Engineer: The target is UPF0102 protein CO145_01405: MDTKKVGNFGERIAEKYLKDKGYQILDKNYSFRIPGNPQKGEIDIVAKKSDIISFIEVKTLLEGGSPSLISPEEKVNFGKQRKLVRTAESWLMTKRIPLNSKWQIDVISVRMTQGKAKISHFENAIPY

The starting minibinder is: DALRALFNTPRNGDPPRLAIFFDEDGELIGAFFIFHDDEDPDSPEVRRLARELADEFLRLWRTDRAGFERRLRELRDRGFDVALFRQ

The two are predicted to dock like this:
């Protein structure tokens, strides 16, 4: 299965999960070219609930079709975390959200096998 | 019967969930029963039943589109949250 198609399934599943939990989806697949960095920062989903803006990183894991597994305790590496924070700040500035507004960065893990997907939502998983 | 097993999976009042994915040409490329973290009974029976039901939808799409629609209607009538995703 194409890695790009697997990631797309995971992001669509995460979006539905968020809607079902009462989140309002504000944006999807936002990117920002960080000055001085050859790689752009990316945010998969921006969502809002209870006056808190959540920037969602979706991790999709394909089990049964690939031998690669990511353990639940495995973290987003430090460089990725910094890119996520800077990209989230870019989104807030671009949308003119007050700087003192409540926001957080969440991770949603989507573990997929043939016929089944399991969602784990780790709120405020990446400090800034 | 696979449906009955999936209905008996513990959940916080949420209906059982099915996501069906179609590509840009309209072909069905995946069907997944969705479990949230606090709902997932990791049993061989649930895994087998979810796989079998997903395979049934793939088979119906290929060979019996009217049967596919009837099966979706049956799931929704039983309270499943069925979502169709197109590229």
């Amino acid at each position: 299965m194409d890695t790009k198609k697997v990631g797309n399934f995971g992001e669509r599943i995460a979006e539905k999960y968020l809607k079902d939990k009462g989140y309002q989806i504000l944006d999807k697949n936002y990117s920002f070219r960080i000055p001085g960095n050859p790689q752009k920062g990316e945010i998969d989903i921006v969502a809002k609930k209870s006056d808190i803006i959540s920037f969602i990183e979706v991790k999709t894991l394909l089990e049964g079709g690939s031998p690669s597994l990511i353990s639940p305790e495995e973290k987003v590496n430090f460089g990725k975390q910094r890119k996520l924070v800077r990209t989230a700040e870019s989104w807030l500035m671009t949308k003119r959200i007050p700087l003192n507004s409540k926001w957080q960065i969440d991770v949603i893990s989507v573990r997929m096998t043939q016929g089944k997907a399991k969602i784990s939502h780790f709120e405020n998983a990446i400090p800034y | 019967d696979a449906l009955r097993a999936l209905f008996n999976t513990p959940r916080n009042g949420d209906p059982p969930r099915l996501a069906i994915f179609f590509d840009e040409d309209g072909e069905l490329i995946g069907a997944f029963f969705i479990f949230h973290d606090d709902e997932d009974p990791d049993s061989p029976e649930v895994r087998r039943l979810a796989r079998e039901l997903a395979d049934e939808f793939l088979r119906l799409w290929r060979t019996d589109r009217a049967g596919f629609e009837r099966r979706l209607r049956e799931l929704r009538d039983r309270g499943f949250d069925v979502a169709l995703f197109r590229q």

Analyst: The structures are modelled, and every effect on binding is predicted from them rather than measured.

Engineer: The first candidate mutates the binder: I to V at position 34, D to K at 37, R to L at 51 and F to S at 85. The originals contact, respectively, the target's I13 and I119; K118 through S120; Q114; and R12 and K16. Is binding better, or not?

Analyst: Not. It's predicted to be far worse, and no reliable pose emerges. Lysine may repel the target's K118 where aspartate formed a salt bridge, but any of the four could contribute.

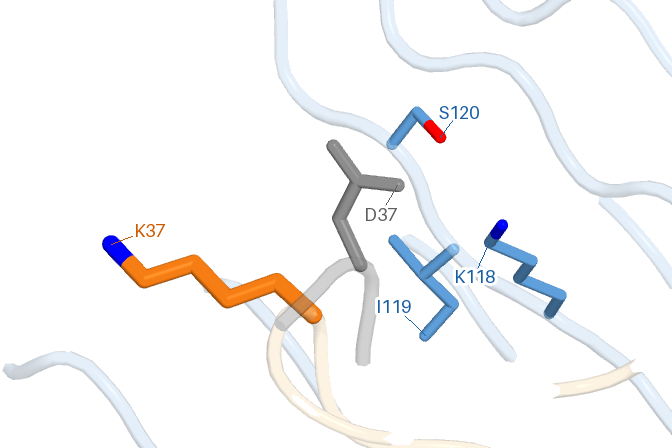
D to K at position 37, overlaid on the earlier pose near target K118, with the old side chain gray, the new orange and target residues blue. Here and below, any dashes link polar atoms that lie close in one sampled model; some don't hold up in repeat predictions, and the text doesn't count them.

Engineer: Suppose we have H to D at position 36, E to D at 39, D to R at 55 and F to I at 85. Histidine rests on the target's Y17 and I119, phenylalanine on R12 and K16; the others lack steady contacts. Would this be a poorer binder?

Analyst: Yes, far poorer in the prediction. Binder D36 gains a salt bridge to target K21, and R55 a hydrogen bond to target Q114, but isoleucine hardly reaches phenylalanine's partners. Lost packing may outweigh the gains.

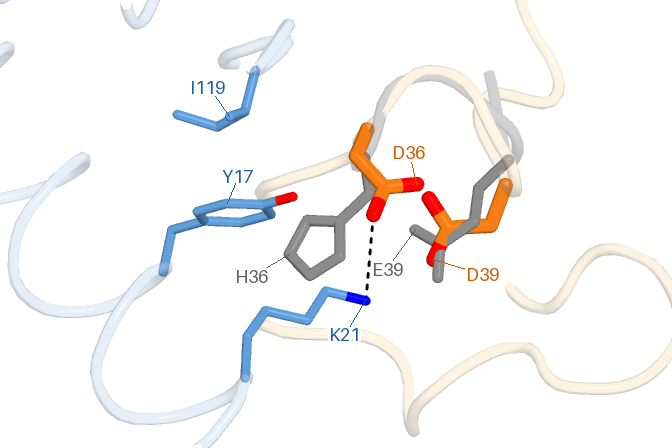
H to D at position 36 and E to D at 39, with target Y17, K21 and I119.

Engineer: Binder R51 lies against target Q114, and D81 pairs with target K16 near the like-charged D20. After R to S at position 51 and D to V at 81, how well does it bind?

Analyst: Much less well, the prediction says. Both replacements merely graze their partners, so losing the packing, the salt bridge or both probably hurts.

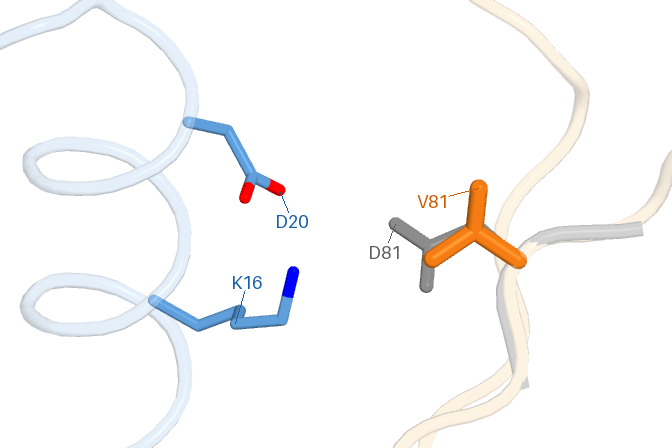
D to V at position 81, with target K16 and D20.

Engineer: Consider H to Y at position 36 and R to E at 47. Histidine contacts target Y17 and I119, while arginine brushes K116. Does this raise, lower or preserve binding?

Analyst: It raises predicted binding, making this the running best. Tyrosine keeps histidine's contacts and adds packing and a hydrogen bond to target D20. Glutamate makes little contact, though its charge may suit target K116 better. Either could help.

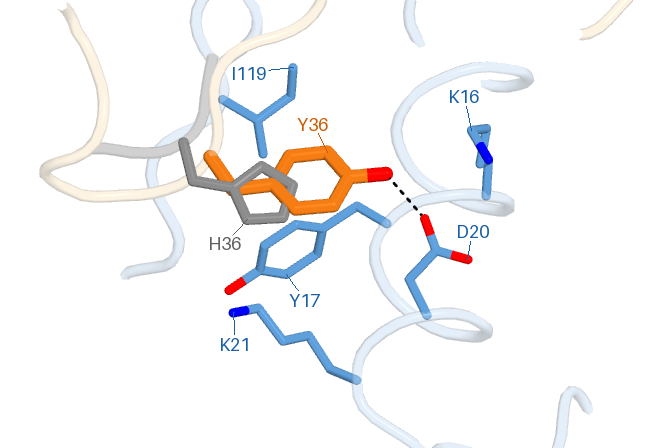
H to Y at position 36, with target Y17, D20 and I119.

Engineer: Binder F21 sits against target F9 and I13. Does F to E at position 21 weaken binding?

Analyst: No, predicted binding is about unchanged, and the mutation isn't kept. Glutamate still touches target F9, as binder F32 and F85 now do, perhaps compensating for the missing ring.

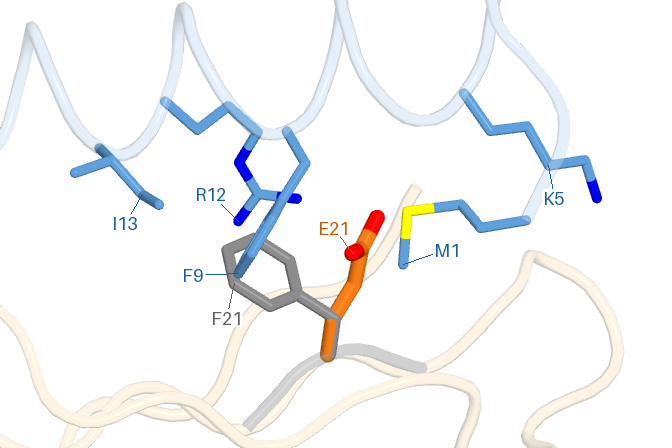
F to E at position 21, with target F9 and I13.

Engineer: Binder G30 has no steady contact. Is binding better after G to A at position 30?

Analyst: Better, yes, as predicted, and this becomes the running best. The added methyl meets target F9, probably burying more hydrophobic surface. As the only mutation, it earns the credit.

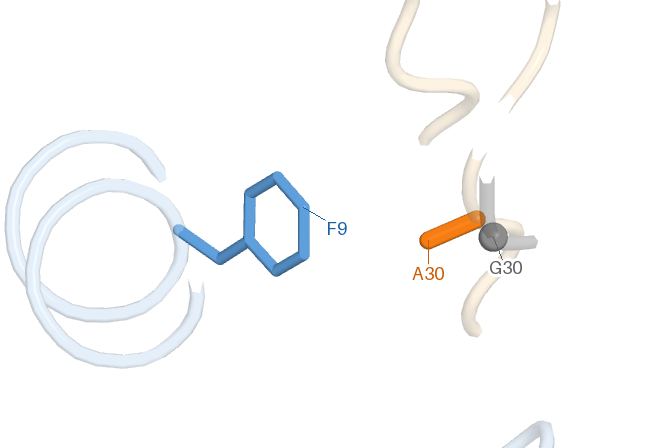
G to A at position 30, with target F9.

Engineer: Suppose A to G at position 30 and Y to G at 36 replace the side chains touching target F9, Y17, D20 and I119. Would the binder be poorer?

Analyst: Yes, predicted binding falls sharply. Those side-chain contacts vanish, although binder G36 makes a backbone hydrogen bond to target K118. Two flexible glycines may also loosen their strand.

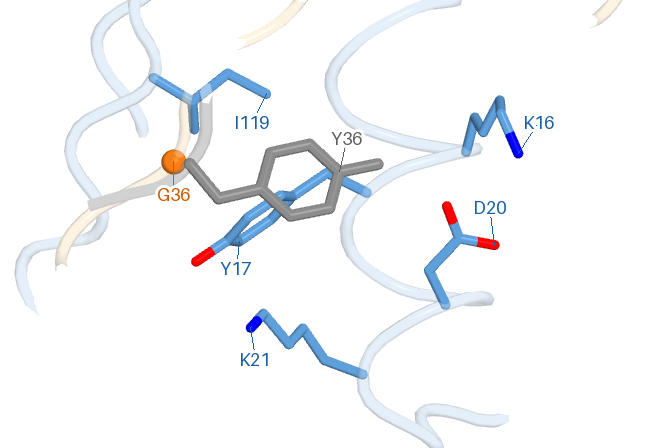
Y to G at position 36, with target Y17, D20 and I119.

Engineer: In the running best, Y36 hydrogen-bonds to target D20, while E47 bonds to target T113 and salt-bridges K116. After Y to F at position 36 and E to Y at 47, how well does it bind?

Analyst: It's expected to bind far less well. Phenylalanine still packs but lacks the bonding hydroxyl, and binder Y47 hydrogen-bonds to target K116 without pairing charges. Either polar loss could matter.

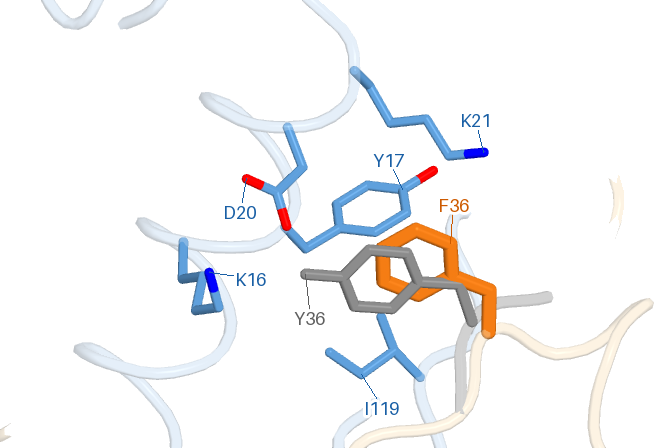
Y to F at position 36, with target Y17, D20 and K21.

Engineer: Consider F to W at position 33, I to V at 34, E to L at 47 and A to L at 83. The originals contact, respectively, the target's G115 and A117 backbone; I13, K16 and I119; T113 and K116; and K16. Does binding rise, fall or hold?

Analyst: It falls in the prediction. The backbone bonds survive, but valine reaches only target I13, and L47 cannot salt-bridge target K116. Both losses plausibly contribute.

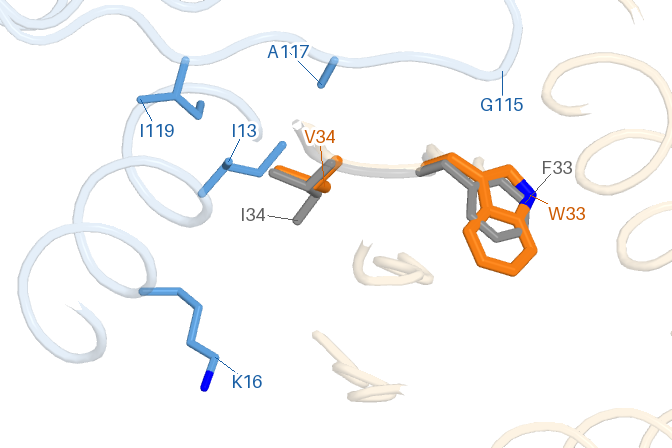
I to V at position 34 and F to W at 33, with target I13, G115 and A117.

Engineer: Take F to L at position 33, I to R at 34, D to E at 37 and R to A at 51. Positions 33 and 37 bond to the target's backbone, 34 touches its I13, K16 and I119, and 51 its Q114. Is this a weaker binder?

Analyst: Yes, predicted to be far weaker, with no dependable pose. Charged arginine may fit poorly between the target's isoleucines, but no contacts are available to confirm that.

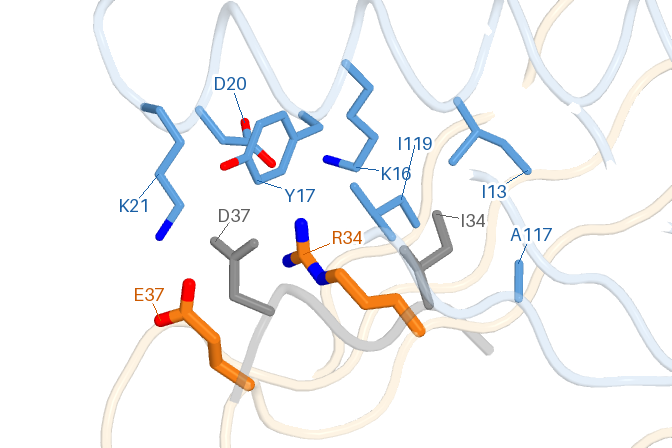
D to E at position 37 and I to R at 34, overlaid on the earlier pose near target I13, Y17 and I119.

Engineer: Binder F32 touches target F9, M112, G115 and K116, and F85 covers target R12 and K16. Is binding better after F to I at position 32 and F to W at 85?

Analyst: Not better; about unchanged in the prediction, so neither is kept. Isoleucine loses target F9 and M112 but gains A117, while tryptophan adds I13. Gains and losses may cancel.

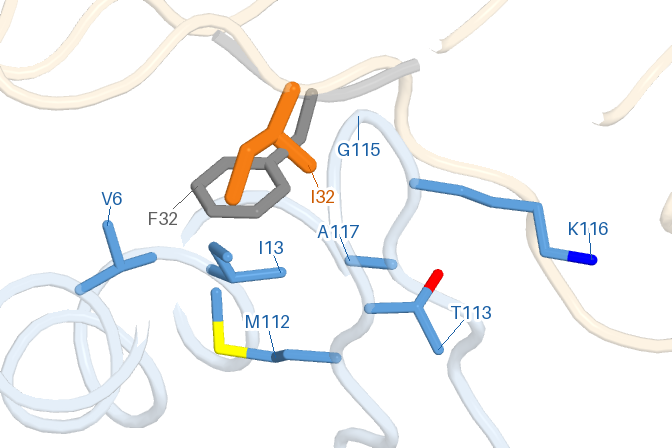
F to I at position 32, with target M112, G115, K116 and A117.

Engineer: Suppose we have F to L at position 33, Y to D at 36, E to R at 47 and D to R at 55. The originals engage, respectively, the target's backbone; Y17, D20 and I119; T113 and K116; and, faintly, Q114. Would binding be poorer?

Analyst: Yes, poorer as modelled. Aspartate salt-bridges target K21 but loses tyrosine's contacts, and binder R47 puts positive charge beside target K116. Both may be costly.

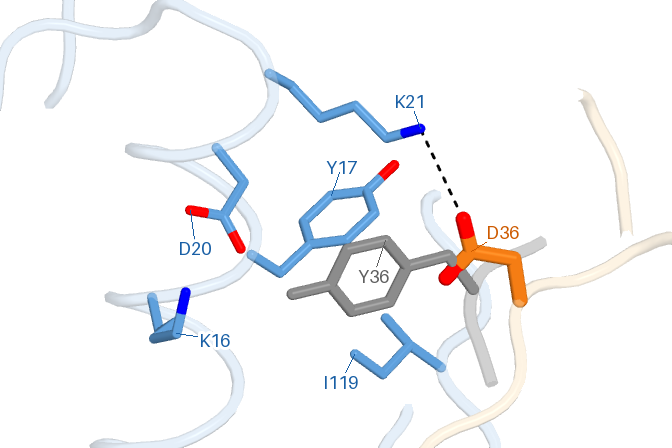
Y to D at position 36, with target Y17, D20 and K21.

Engineer: Binder A50 grazes target G115, and A83 touches target K16. After A to L at position 50 and A to R at 83, how well does it bind?

Analyst: About as well as before, by prediction, so the running best stands. Leucine reaches target K116 while arginine finds no steady partner, possibly an even trade.

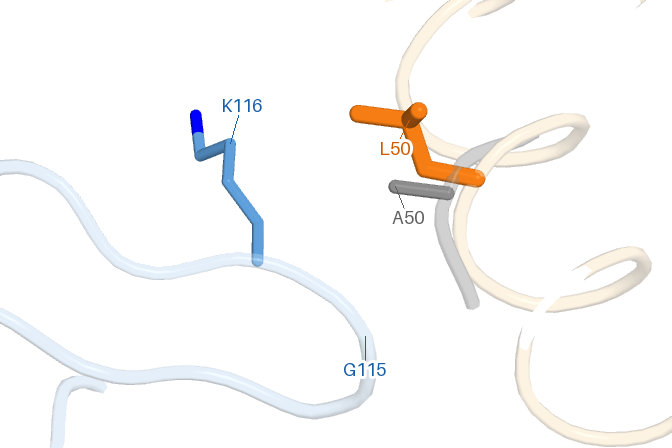
A to L at position 50, with target G115 and K116.

Engineer: Consider F to M at position 7, T to A at 9, F to A at 33 and P to S at 41. Only position 33 has steady contacts, backbone bonds to target G115 and A117. Is binding raised, lowered or preserved?

Analyst: Raised, in the prediction, and all four join the running best. Binder A33 keeps those bonds, S41 gains a backbone hydrogen bond to target K116, and binder D42 now salt-bridges target K116 and K118. Removing proline may let the loop settle closer, though no mutation is isolated.

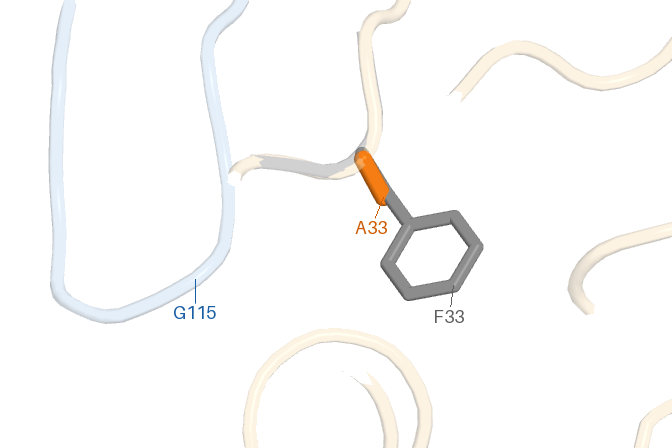
F to A at position 33, with target G115.

Engineer: Binder Y36 hydrogen-bonds to target D20, and D37 to target Y17 and the I119 backbone. Do Y to I at position 36 and D to N at 37 weaken binding?

Analyst: Yes, computed binding is weaker. The bonds to target D20 and Y17 disappear, and asparagine's new bond to the H121 backbone apparently doesn't compensate.

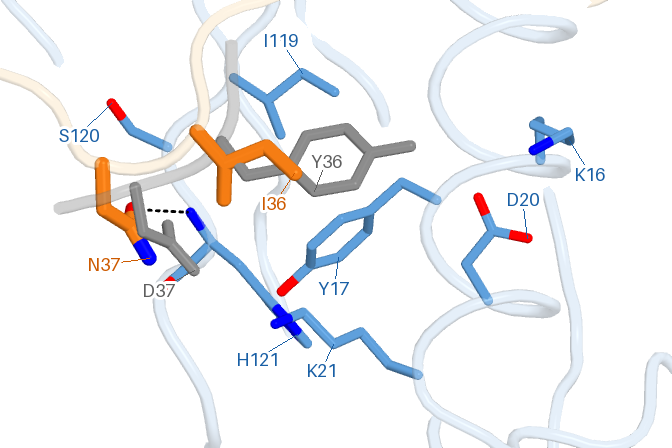
Y to I at position 36 and D to N at 37, with target Y17, D20 and H121.

Engineer: Binder F35 lies on target K116 and bonds to the A117 and I119 backbone; F85 spans target R12 and K16. Is binding better after F to E at position 35 and F to V at 85?

Analyst: No, it's predicted to be far worse. Glutamate keeps the backbone bonds and salt-bridges target K116, but binder S41 and D42 lose their links to that lysine, and valine loses target K16. Either ring could be important.

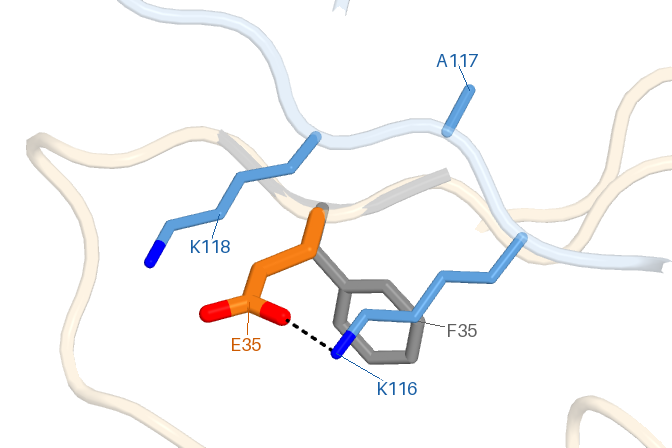
F to E at position 35, with target K116, A117 and K118.

Engineer: Which design is best overall?

Analyst: The one carrying M7, A9, A30, A33, Y36, S41 and E47, predicted to bind far better than the start, with a confidently modelled interface: DALRALMNAPRNGDPPRLAIFFDEDGELIAAFAIFYDDEDSDSPEVERLARELADEFLRLWRTDRAGFERRLRELRDRGFDVALFRQ

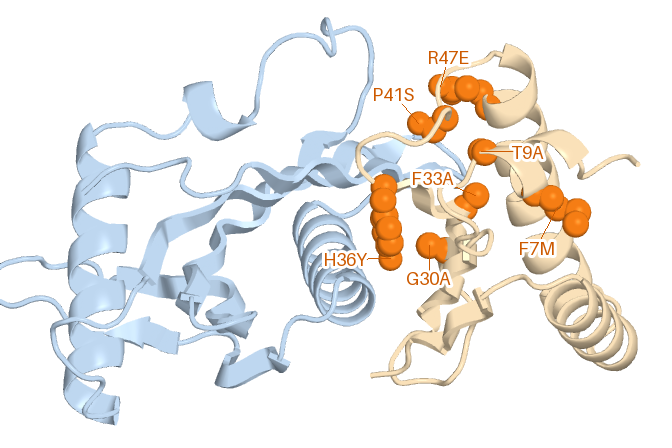
The final complex, with the target pale blue, the binder pale orange and mutated side chains as orange spheres.

Engineer: What does this target want from a binder?

Analyst: The predictions favor a binder that pairs its backbone at 33, 35 and 37 with target G115, A117 and I119; alanine suffices at 33. Hydrophobic side chains at 30, 32 and 34 cover target F9 and I13, with alanine at 30 the only isolated gain.

Less certainly, they favor tyrosine at 36 for packing and a hydrogen bond to target D20, aromatic rings at 35 and 85, and acids at 42, 47 and 81 facing the target's lysines. They disfavor candidates that put glycines in the pairing strand, shrink 34 or 85, or place positive charge at 37 or 47, near target K118 and K116.